# Mutating an antibody Fv against an SRPBCC domain protein

A phenylalanine sits beside a tyrosine in the C-terminal loop of an SRPBCC domain-containing protein from *Nitrosopumilus* sp. It marks the site on this target that our binder, an antibody Fv, is modelled to cover.

Target sequence: MPEILHRIFIEADPETIYKAITTEQGLKSWWTTDVKVEPKEGTISRFGFPGHTTVFHMHIDKLIPNKSVQWTCQGEDDEWKNTKIAFDIKSLENNQSSLTFRHEKWNSTEGYFADCNTTWGHLMVLLKQCAEGKGSEPYFHD

Starting Fv: VH: QVQLQESGPGLVAPSQSLSITCTVSGFSHTKANSNWVRQPPGKGLEWLGMIQWNGNLAYNSALKSRLSISKDNSKSQVFLKMNSLHTDDTARYYCARYTASSSVYWGQGTTLTVSS VL: DIVLTQSPASLSASVGETVTITCRASGNIYDRLAWYQQKQGKSPQLLVYYADDLADGVPSRFSGSGSGTQYSLKINSLQPEDFGSYYCQHVSRRSLTFGGGTKLEIK

In silico complex, binder last:
């Protein structure tokens, strides 16, 4: 099954990166201003985008503090339905970390797959900047 | 403050084509979706189509063969073209801009009359 | 495309009354429903998005509810400025279909 894979290196500790991908304030700083999340396994997060023409509900499958975050996309969008998003954080030397991002279990590379691949690439750069204290605005904002 | 203004021909003969421009002023939001909506006199709202922030298009399926939407971000403009006009296309035509928040900005609309 | 059926088509009520307008979708729309108000001669204005979230600046006497194929807009304690037309809208990246509208008139 097709997957989108990105890796970035971040000059921040794993806790800073983990908070950026698990809290409402963190997610709103790099991704979108329209976030509802409770960072607890089994809860459903909501991510909204311009005009709510795209809205995703993410089941939080796994939270391993400062190491791993995994979501399953709920079945309301026929391309994202049952796909999985995973963030894996590894501590490196000298206040650096690596972050591996996966968006996996796509049914096809047709449709929005390529657009999402490009957008996730941009989003990973914004996440890096935010975690390093250099961010300004999320990708989707007013 | 964001302002949207539609400009179009006002009166057009049947079988001709319509071109309407929506100009956005007040600030630049490249991550907004732009929509075209019309309202015939005394009737309800009808969605015509959308161009998303990334250029992806969607059209009302009943009108798709006659519609074309495009944009020019450098001029903050969105364009609607509609071919093969009928008298039933007489309506007020709105552009609407949907942002990442709950905000939707509407123009005041421009009236098109299709009459011979 | 999803078809939305709004009811009633028109409705008369007095200031201070509570009214409910309904919107039925031809299939599950997963709460991707918005409500708009349009006063005579004016552009539409967003009231509710995502079925039950109030847009900024909208009075709390408005509320949205529903799920699946059945949705409602409730207006408590009608005010003179609430009279006009109301539209539901299914919102997706493939289409943004409006319902047929409900005209709310003063009795």
């Amino acid at each position: 099954m097709p997957e989108i894979l990105h890796r970035i290196f971040i000059e921040a500790d794993p806790e800073t990166i983990y908070k950026a991908i698990t809290t409402e304030q963190g997610l709103k700083s790099w991704w979108t201003t329209d976030v509802k999340v409770e960072p607890k396994e089994g809860t459903i997060s909501r991510f909204g985008f311009p005009g709510h023409t795209t809205v995703f509900h993410m089941h939080i499958d796994k939270l391993i503090p400062n190491k791993s975050v995994q979501w399953t996309c709920q079945g309301e969008d026929d391309e994202w339905k049952n796909t999985k998003i995973a963030f894996d954080i590894k501590s490196l030397e000298n206040n650096q970390s690596s972050l591996t991002f996966r968006h996996e279990k796509w049914n096809s590379t047709e449709g929005y797959f390529a657009d999402c691949n490009t957008t996730w690439g941009h989003l990973m750069v914004l996440l890096k900047q935010c975690a390093e204290g250099k961010g300004s605005e999320p990708y989707f904002h007013d | 403050q964001v302002q949207l203004q539609e400009s179009g021909p006002g009166l057009v003969a049947p079988s001709q084509s319509l071109s309407i421009t929506c100009t956005v002023s007040g600030f630049s939001h490249t991550k907004a979706n732009s929509n075209w909506v019309r309202q015939p006199p005394g009737k309800g709202l009808e969605w015509l189509g959308m161009i998303q922030w990334n250029g992806n298009l969607a059209y009302n399926s009943a009108l798709k063969s006659r519609l074309s939407i495009s944009k020019d971000n450098s001029k903050s403009q969105v364009f609607l073209k509609m071919n093969s006009l009928h008298t039933d296309d007489t309506a007020r035509y709105y552009c609407a801009r949907y942002t990442a928040s709950s905000s939707v900005y509407w123009g005041q609309g421009t009236t098109l009359t299709v009459s011979s | 495309d999803i078809v939305l059926t709004q009811s009633p088509a028109s409705l008369s009520a007095s200031v201070g009354e509570t009214v409910t307008i309904t919107c039925r979708a031809s299939g599950n729309i997963y709460d991707r429903l918005a409500w708009y108000q349009q006063k005579q001669g004016k552009s539409p204005q967003l009231l509710v998005y995502y079925a039950d979230d109030l847009a900024d600046g909208v009075p709390s006497r408005f509320s949205g509810s529903g799920s699946g194929t059945q949705y409602s807009l409730k207006i408590n304690s009608l005010q003179p400025e609430d009279f006009g037309s109301y539209y539901c809208q299914h919102v997706s990246r493939r289409s943004l279909t409006f319902g047929g509208g409900t005209k709310l008139e003063i009795k």

All structures and binding changes here are computational predictions, not laboratory measurements. Binder residues carry the prefix VH or VL and are numbered sequentially along each chain; unprefixed residues belong to the target. Each design is made from, and compared with, the best one so far, called the template.

## VH W53V

The first mutation puts valine in place of VH W53, a CDR-H2 tryptophan resting against target Y139 and F140. The predicted interaction with the target suffers greatly. The variant cannot be placed reliably, so its contacts are unknown, but valine is probably too short to cover the aromatic pair.

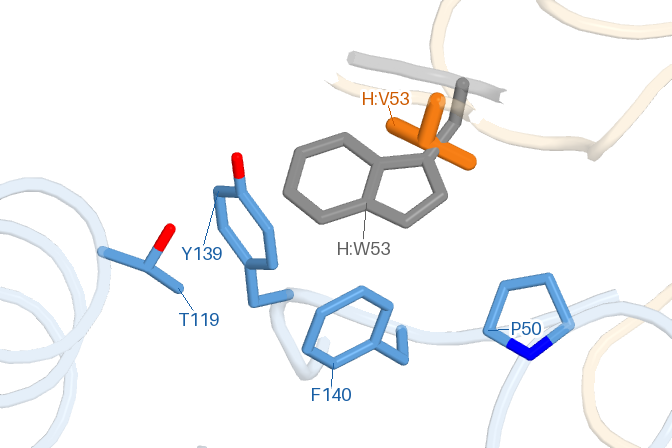
VH W53V is shown with the old side chain in gray, the new in orange, and target P50, T119, Y139 and F140 in blue. These views use one predicted model apiece and draw its polar contacts as dashes; the text follows the consensus of the predictions, so the two can differ.

## VH W53T

Threonine now replaces the same tryptophan beside Y139 and F140. For the modelled complex, this is a strongly affinity-reducing change. Again no dependable arrangement emerges, suggesting that a hydroxyl cannot compensate for a missing ring system.

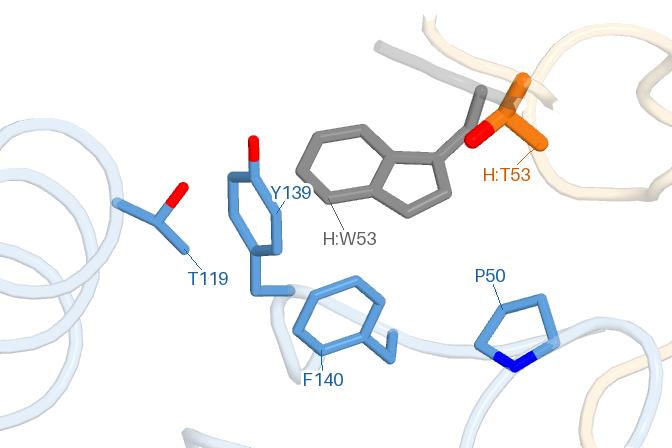
VH W53T is shown with target P50, T119, Y139 and F140.

## VH K31H and T99S

VH K31 in CDR-H1, which leans on Y139 and F140, becomes histidine. VH T99 in CDR-H3, which hydrogen-bonds to D142 and the G51 backbone, becomes serine. The changes seem to do little to predicted binding, and the template stays.

Histidine adds a hydrogen bond to the Y139 backbone, while serine retains threonine's bonds. Each plausibly does much the same job as its predecessor.

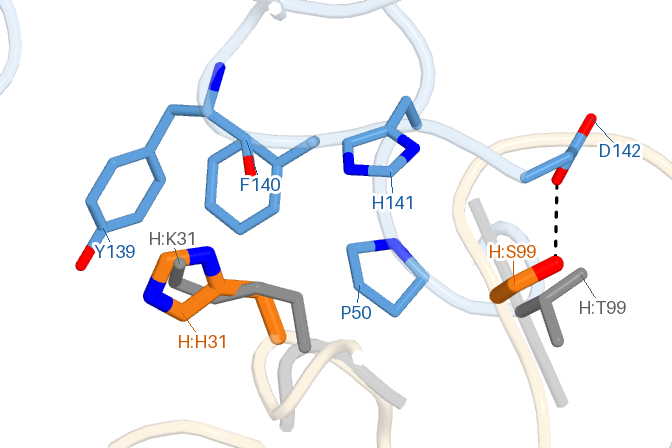
VH K31H and T99S are shown with target P50 and Y139 through D142.

## VH K31F and W53H

VH K31 and VH W53, both in contact with Y139 and F140, become phenylalanine and histidine respectively. In this model, the pair appears to leave the Fv far worse at binding. No trustworthy structure is available to inspect. Losing tryptophan is the likely cause, given the earlier designs, although the phenylalanine may contribute.

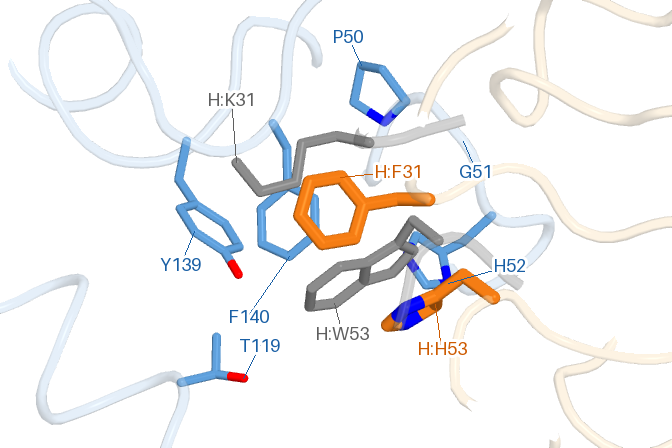
VH K31F and W53H are shown with target P50, G51, H52, T119, Y139 and F140.

## VH N56R

Arginine replaces VH N56, a CDR-H2 residue that touches Y112 and hydrogen-bonds to D115 in a target helix. In this variant, the predicted interaction is strengthened, and it becomes the template.

Arginine keeps the Y112 contact, forms a salt bridge with D115 and hydrogen-bonds to the G111 backbone. Its reach and positive charge probably suit this acidic spot, outweighing a lost contact between VH A100 and H141.

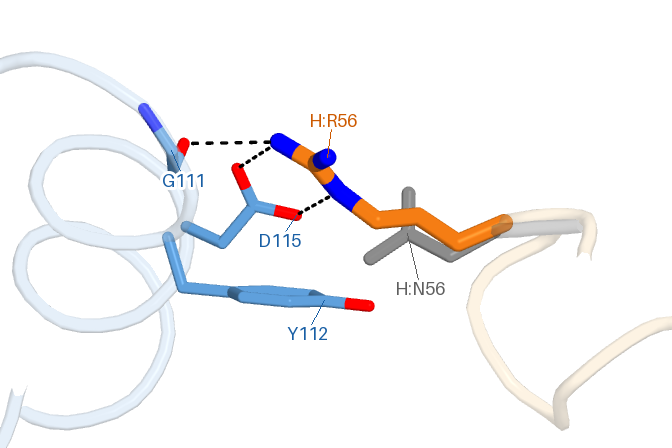
VH N56R is shown with target G111, Y112 and D115.

## VH W53M and R56V

Methionine replaces VH W53, which now lies against P50 as well as Y139 and F140. Valine replaces VH R56, the partner of G111, Y112 and D115. Together they are expected to weaken the complex greatly.

Methionine misses Y139, valine only grazes Y112, and VH Q52 loses a hydrogen bond to Y112. Both aromatic packing and the salt bridge are disturbed, so the blame cannot be apportioned.

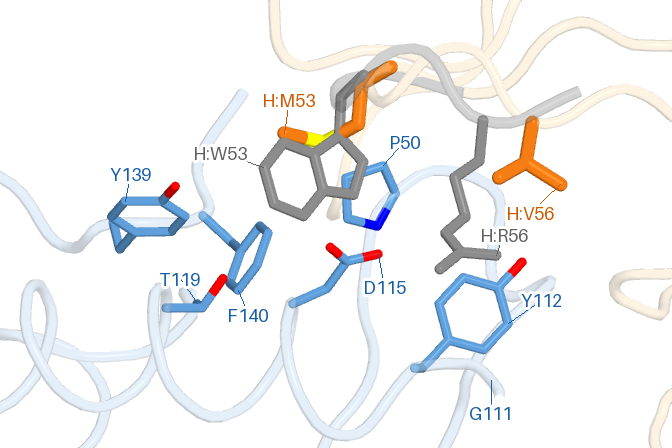
VH W53M and R56V are shown with target P50, G111, Y112, D115, Y139 and F140.

## VH W53M and R56W

Methionine again replaces VH W53 beside P50, Y139 and F140, while tryptophan replaces the arginine paired with D115. The computed interaction suffers severely.

The new tryptophan touches G111 and Y112 and hydrogen-bonds to D115, but offers no charge. Methionine reaches only F140, and neighboring contacts shift. A large ring at VH 56 apparently cannot make up for what the pair removes.

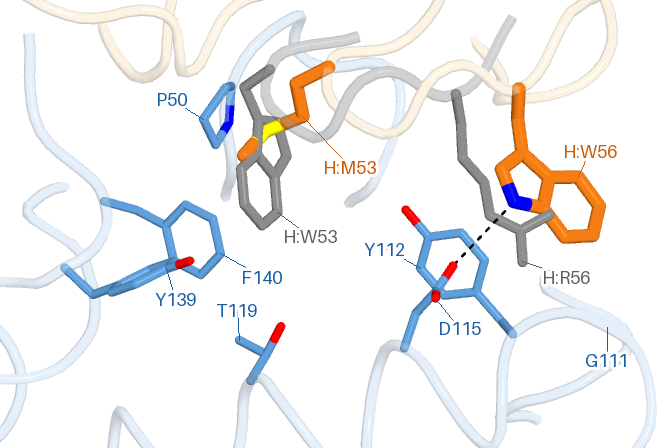
VH W53M and R56W are shown with target P50, G111, Y112, D115, Y139 and F140.

## VH N33Y

VH N33 in CDR-H1 hydrogen-bonds to T53 and the P50 backbone. Replacing it with tyrosine is predicted to be an affinity-reducing change.

Tyrosine still bonds to T53, but the bond to P50 disappears and VH M50 loses touch with T53. A compact amide probably fits this target loop better than a bulky ring.

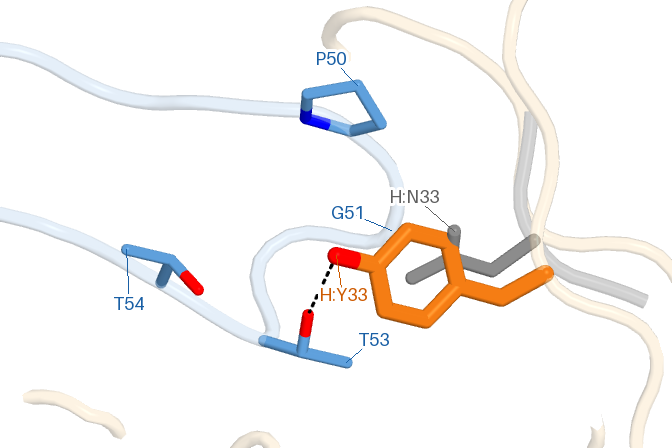
VH N33Y is shown with target P50, G51, T53 and T54.

## VL Y50L

Leucine replaces VL Y50 in CDR-L2, which hydrogen-bonds to D34 and lies against R46, H52 and V55. The change seems to help predicted binding and joins VH N56R in the template.

Leucine gives up the D34 bond but keeps the other partners. Elsewhere, VH S102 gains a hydrogen bond to H52 and VH A100 regains H141, while VL R32 loses packing against E76. The smaller side chain may let CDR-H3 settle closer to the target.

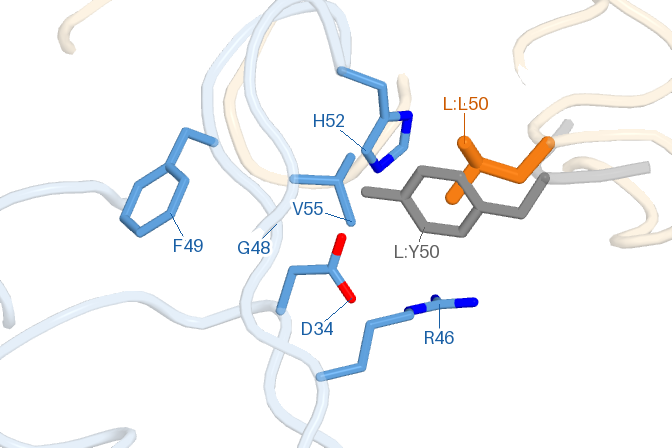
VL Y50L is shown with target D34, R46, G48, F49, H52 and V55.

## VL S92D

VL S92 in CDR-L3, which only brushes T53, becomes aspartate. In this model, the Fv appears no better or worse at binding, and the mutation is not kept. Aspartate is similarly peripheral, so its charge probably has little to act on.

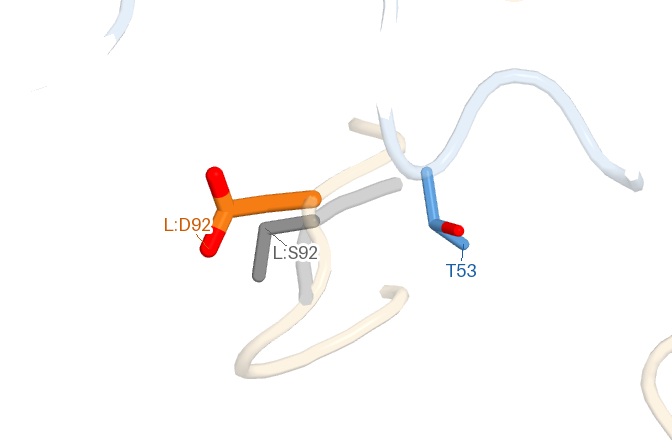
VL S92D is shown with target T53.

## VH S101N

Asparagine replaces VH S101, a CDR-H3 serine hydrogen-bonded to D142. The predicted interaction is preserved, and the template stays.

Asparagine bonds to T33 and, through its backbone, to D142. Trading one neutral polar contact for another plausibly brings no net gain.

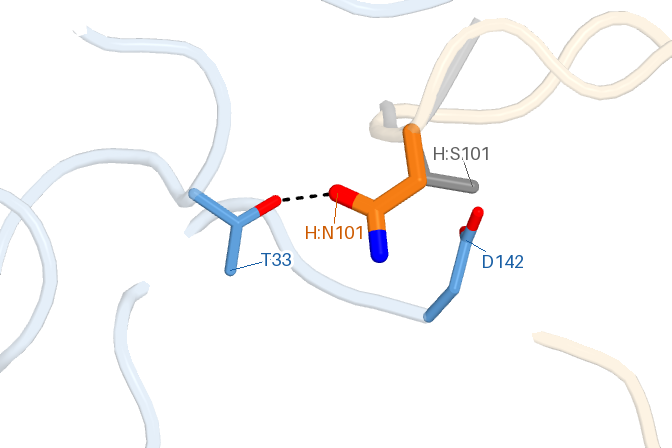
VH S101N is shown with target T33 and D142.

## VH W53Y

Tyrosine takes the place of VH W53 against P50, Y139 and F140. This is expected to leave the strength of the complex about unchanged, and the template keeps tryptophan.

Tyrosine retains only F140, and CDR-H3 loses contacts with H141 and H52, although VL L96 gains one with T53. These contacts do not readily explain the tolerance. The series suggests that VH 53 needs a large aromatic side chain, though not necessarily tryptophan.

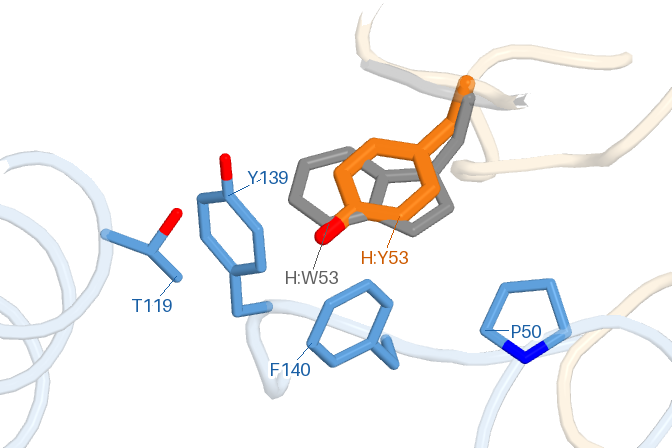
VH W53Y is shown with target P50, T119, Y139 and F140.

## VH S101K

VH S101, still hydrogen-bonded to D142, now becomes lysine. The predicted interaction benefits, and this design becomes the template.

Lysine reaches D34 while its backbone bonds to H52 and D142; VH S102 loses its bond to H52. No salt bridge appears, but a long, positive side chain near these aspartates may supply an attraction that asparagine lacks.

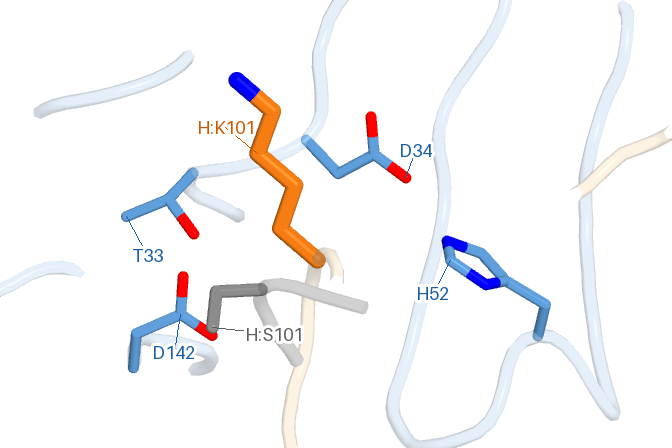
VH S101K is shown with target T33, D34, H52 and D142.

## VH Y98A and S103K

In CDR-H3, alanine replaces VH Y98, which touches G51, and lysine replaces VH S103, which touches D142. The pair is predicted to be affinity-enhancing, and both mutations enter the template.

Alanine merely skims P50 and G51, and lysine stays against D142, so the contacts give no clear explanation. Added positive charge or reduced crowding could be responsible, but neither mutation is tested alone.

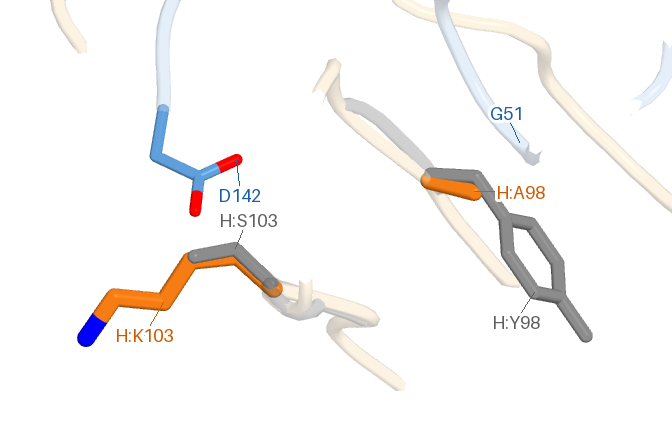
VH Y98A and S103K are shown with target G51 and D142.

## VH A100P

Proline replaces VH A100 in CDR-H3, which nestles against F140 and H141 and bonds through its backbone to H52 and D142. The change seems to do nothing appreciable to predicted binding and is not kept.

Proline additionally meets F49 and P50 but, lacking an amide hydrogen, loses the bond to D142. VH K103 also leaves D142. Gains and losses probably cancel.

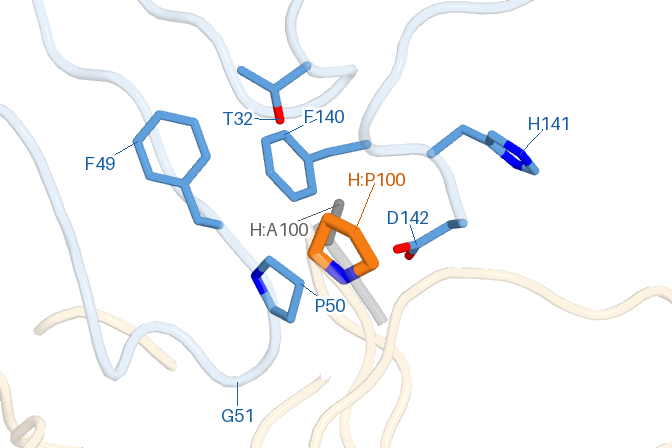
VH A100P is shown with target F49, P50, F140, H141 and D142.

## VH A100I

Isoleucine replaces the same alanine, with its contacts to H52, F140, H141 and D142. In this model, it appears to leave the Fv no better or worse at binding, so alanine stays.

Isoleucine reaches D34 and F49 but loses F140, and CDR-H3 sheds hydrogen bonds to H52 and D142. The added packing may compensate, along with a hydrogen bond from VH K31 to the Y139 backbone and a salt bridge from VL R94 to D78.

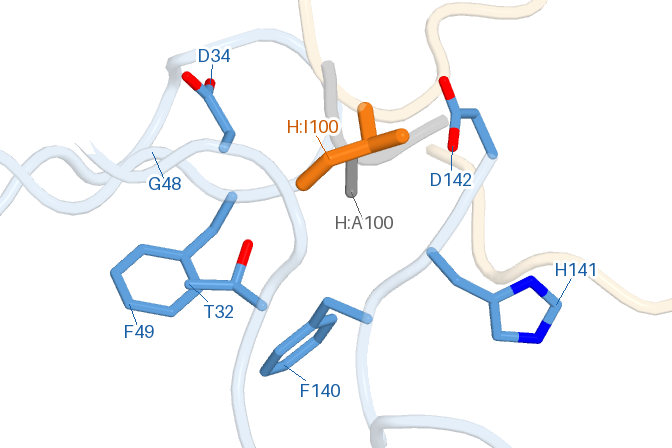
VH A100I is shown with target D34, F49, F140, H141 and D142.

## The resulting Fv

The best design carries VH N56R, Y98A, S101K and S103K together with VL Y50L. Its predicted binding is far better than that of the starting Fv, and its interface is modelled with confidence.

Final Fv: VH: QVQLQESGPGLVAPSQSLSITCTVSGFSHTKANSNWVRQPPGKGLEWLGMIQWNGRLAYNSALKSRLSISKDNSKSQVFLKMNSLHTDDTARYYCARATAKSKVYWGQGTTLTVSS VL: DIVLTQSPASLSASVGETVTITCRASGNIYDRLAWYQQKQGKSPQLLVYLADDLADGVPSRFSGSGSGTQYSLKINSLQPEDFGSYYCQHVSRRSLTFGGGTKLEIK

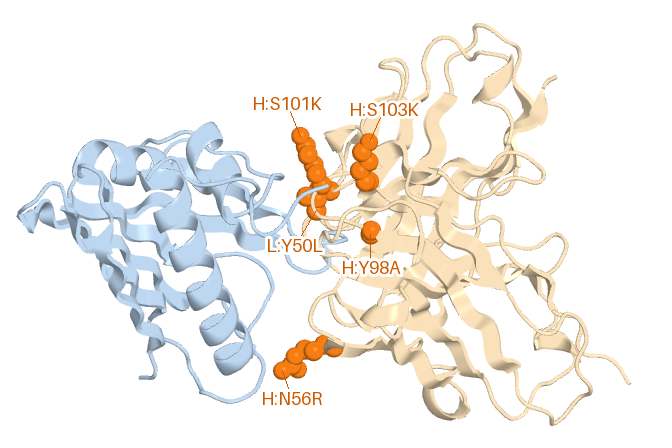
The final complex is shown with the target in pale blue, the binder in pale orange and the mutated side chains as orange spheres.

## What this target asks of a binder

The predictions favor a large aromatic residue at VH 53, either tryptophan or tyrosine, against the patch around F140. They favor arginine at VH 56 to pair with D115, and a compact asparagine over tyrosine at VH 33, beside P50 and T53. At VL 50, leucine is preferred to tyrosine against R46, H52 and V55.

Near D34 and D142, the predictions favor a more positive CDR-H3, with lysine at VH 101 and the combination of VH A98 and VH K103. The modelled interface also includes salt bridges from VL R32 to E76, VL R93 to D77, and VL D53 to K36 and R46, although no mutation tests them.

The main thing to avoid is a small or nonaromatic residue at VH 53. Extra bulk at VH 100 and a negative charge at VL 92 are tolerated, but bring no predicted gain.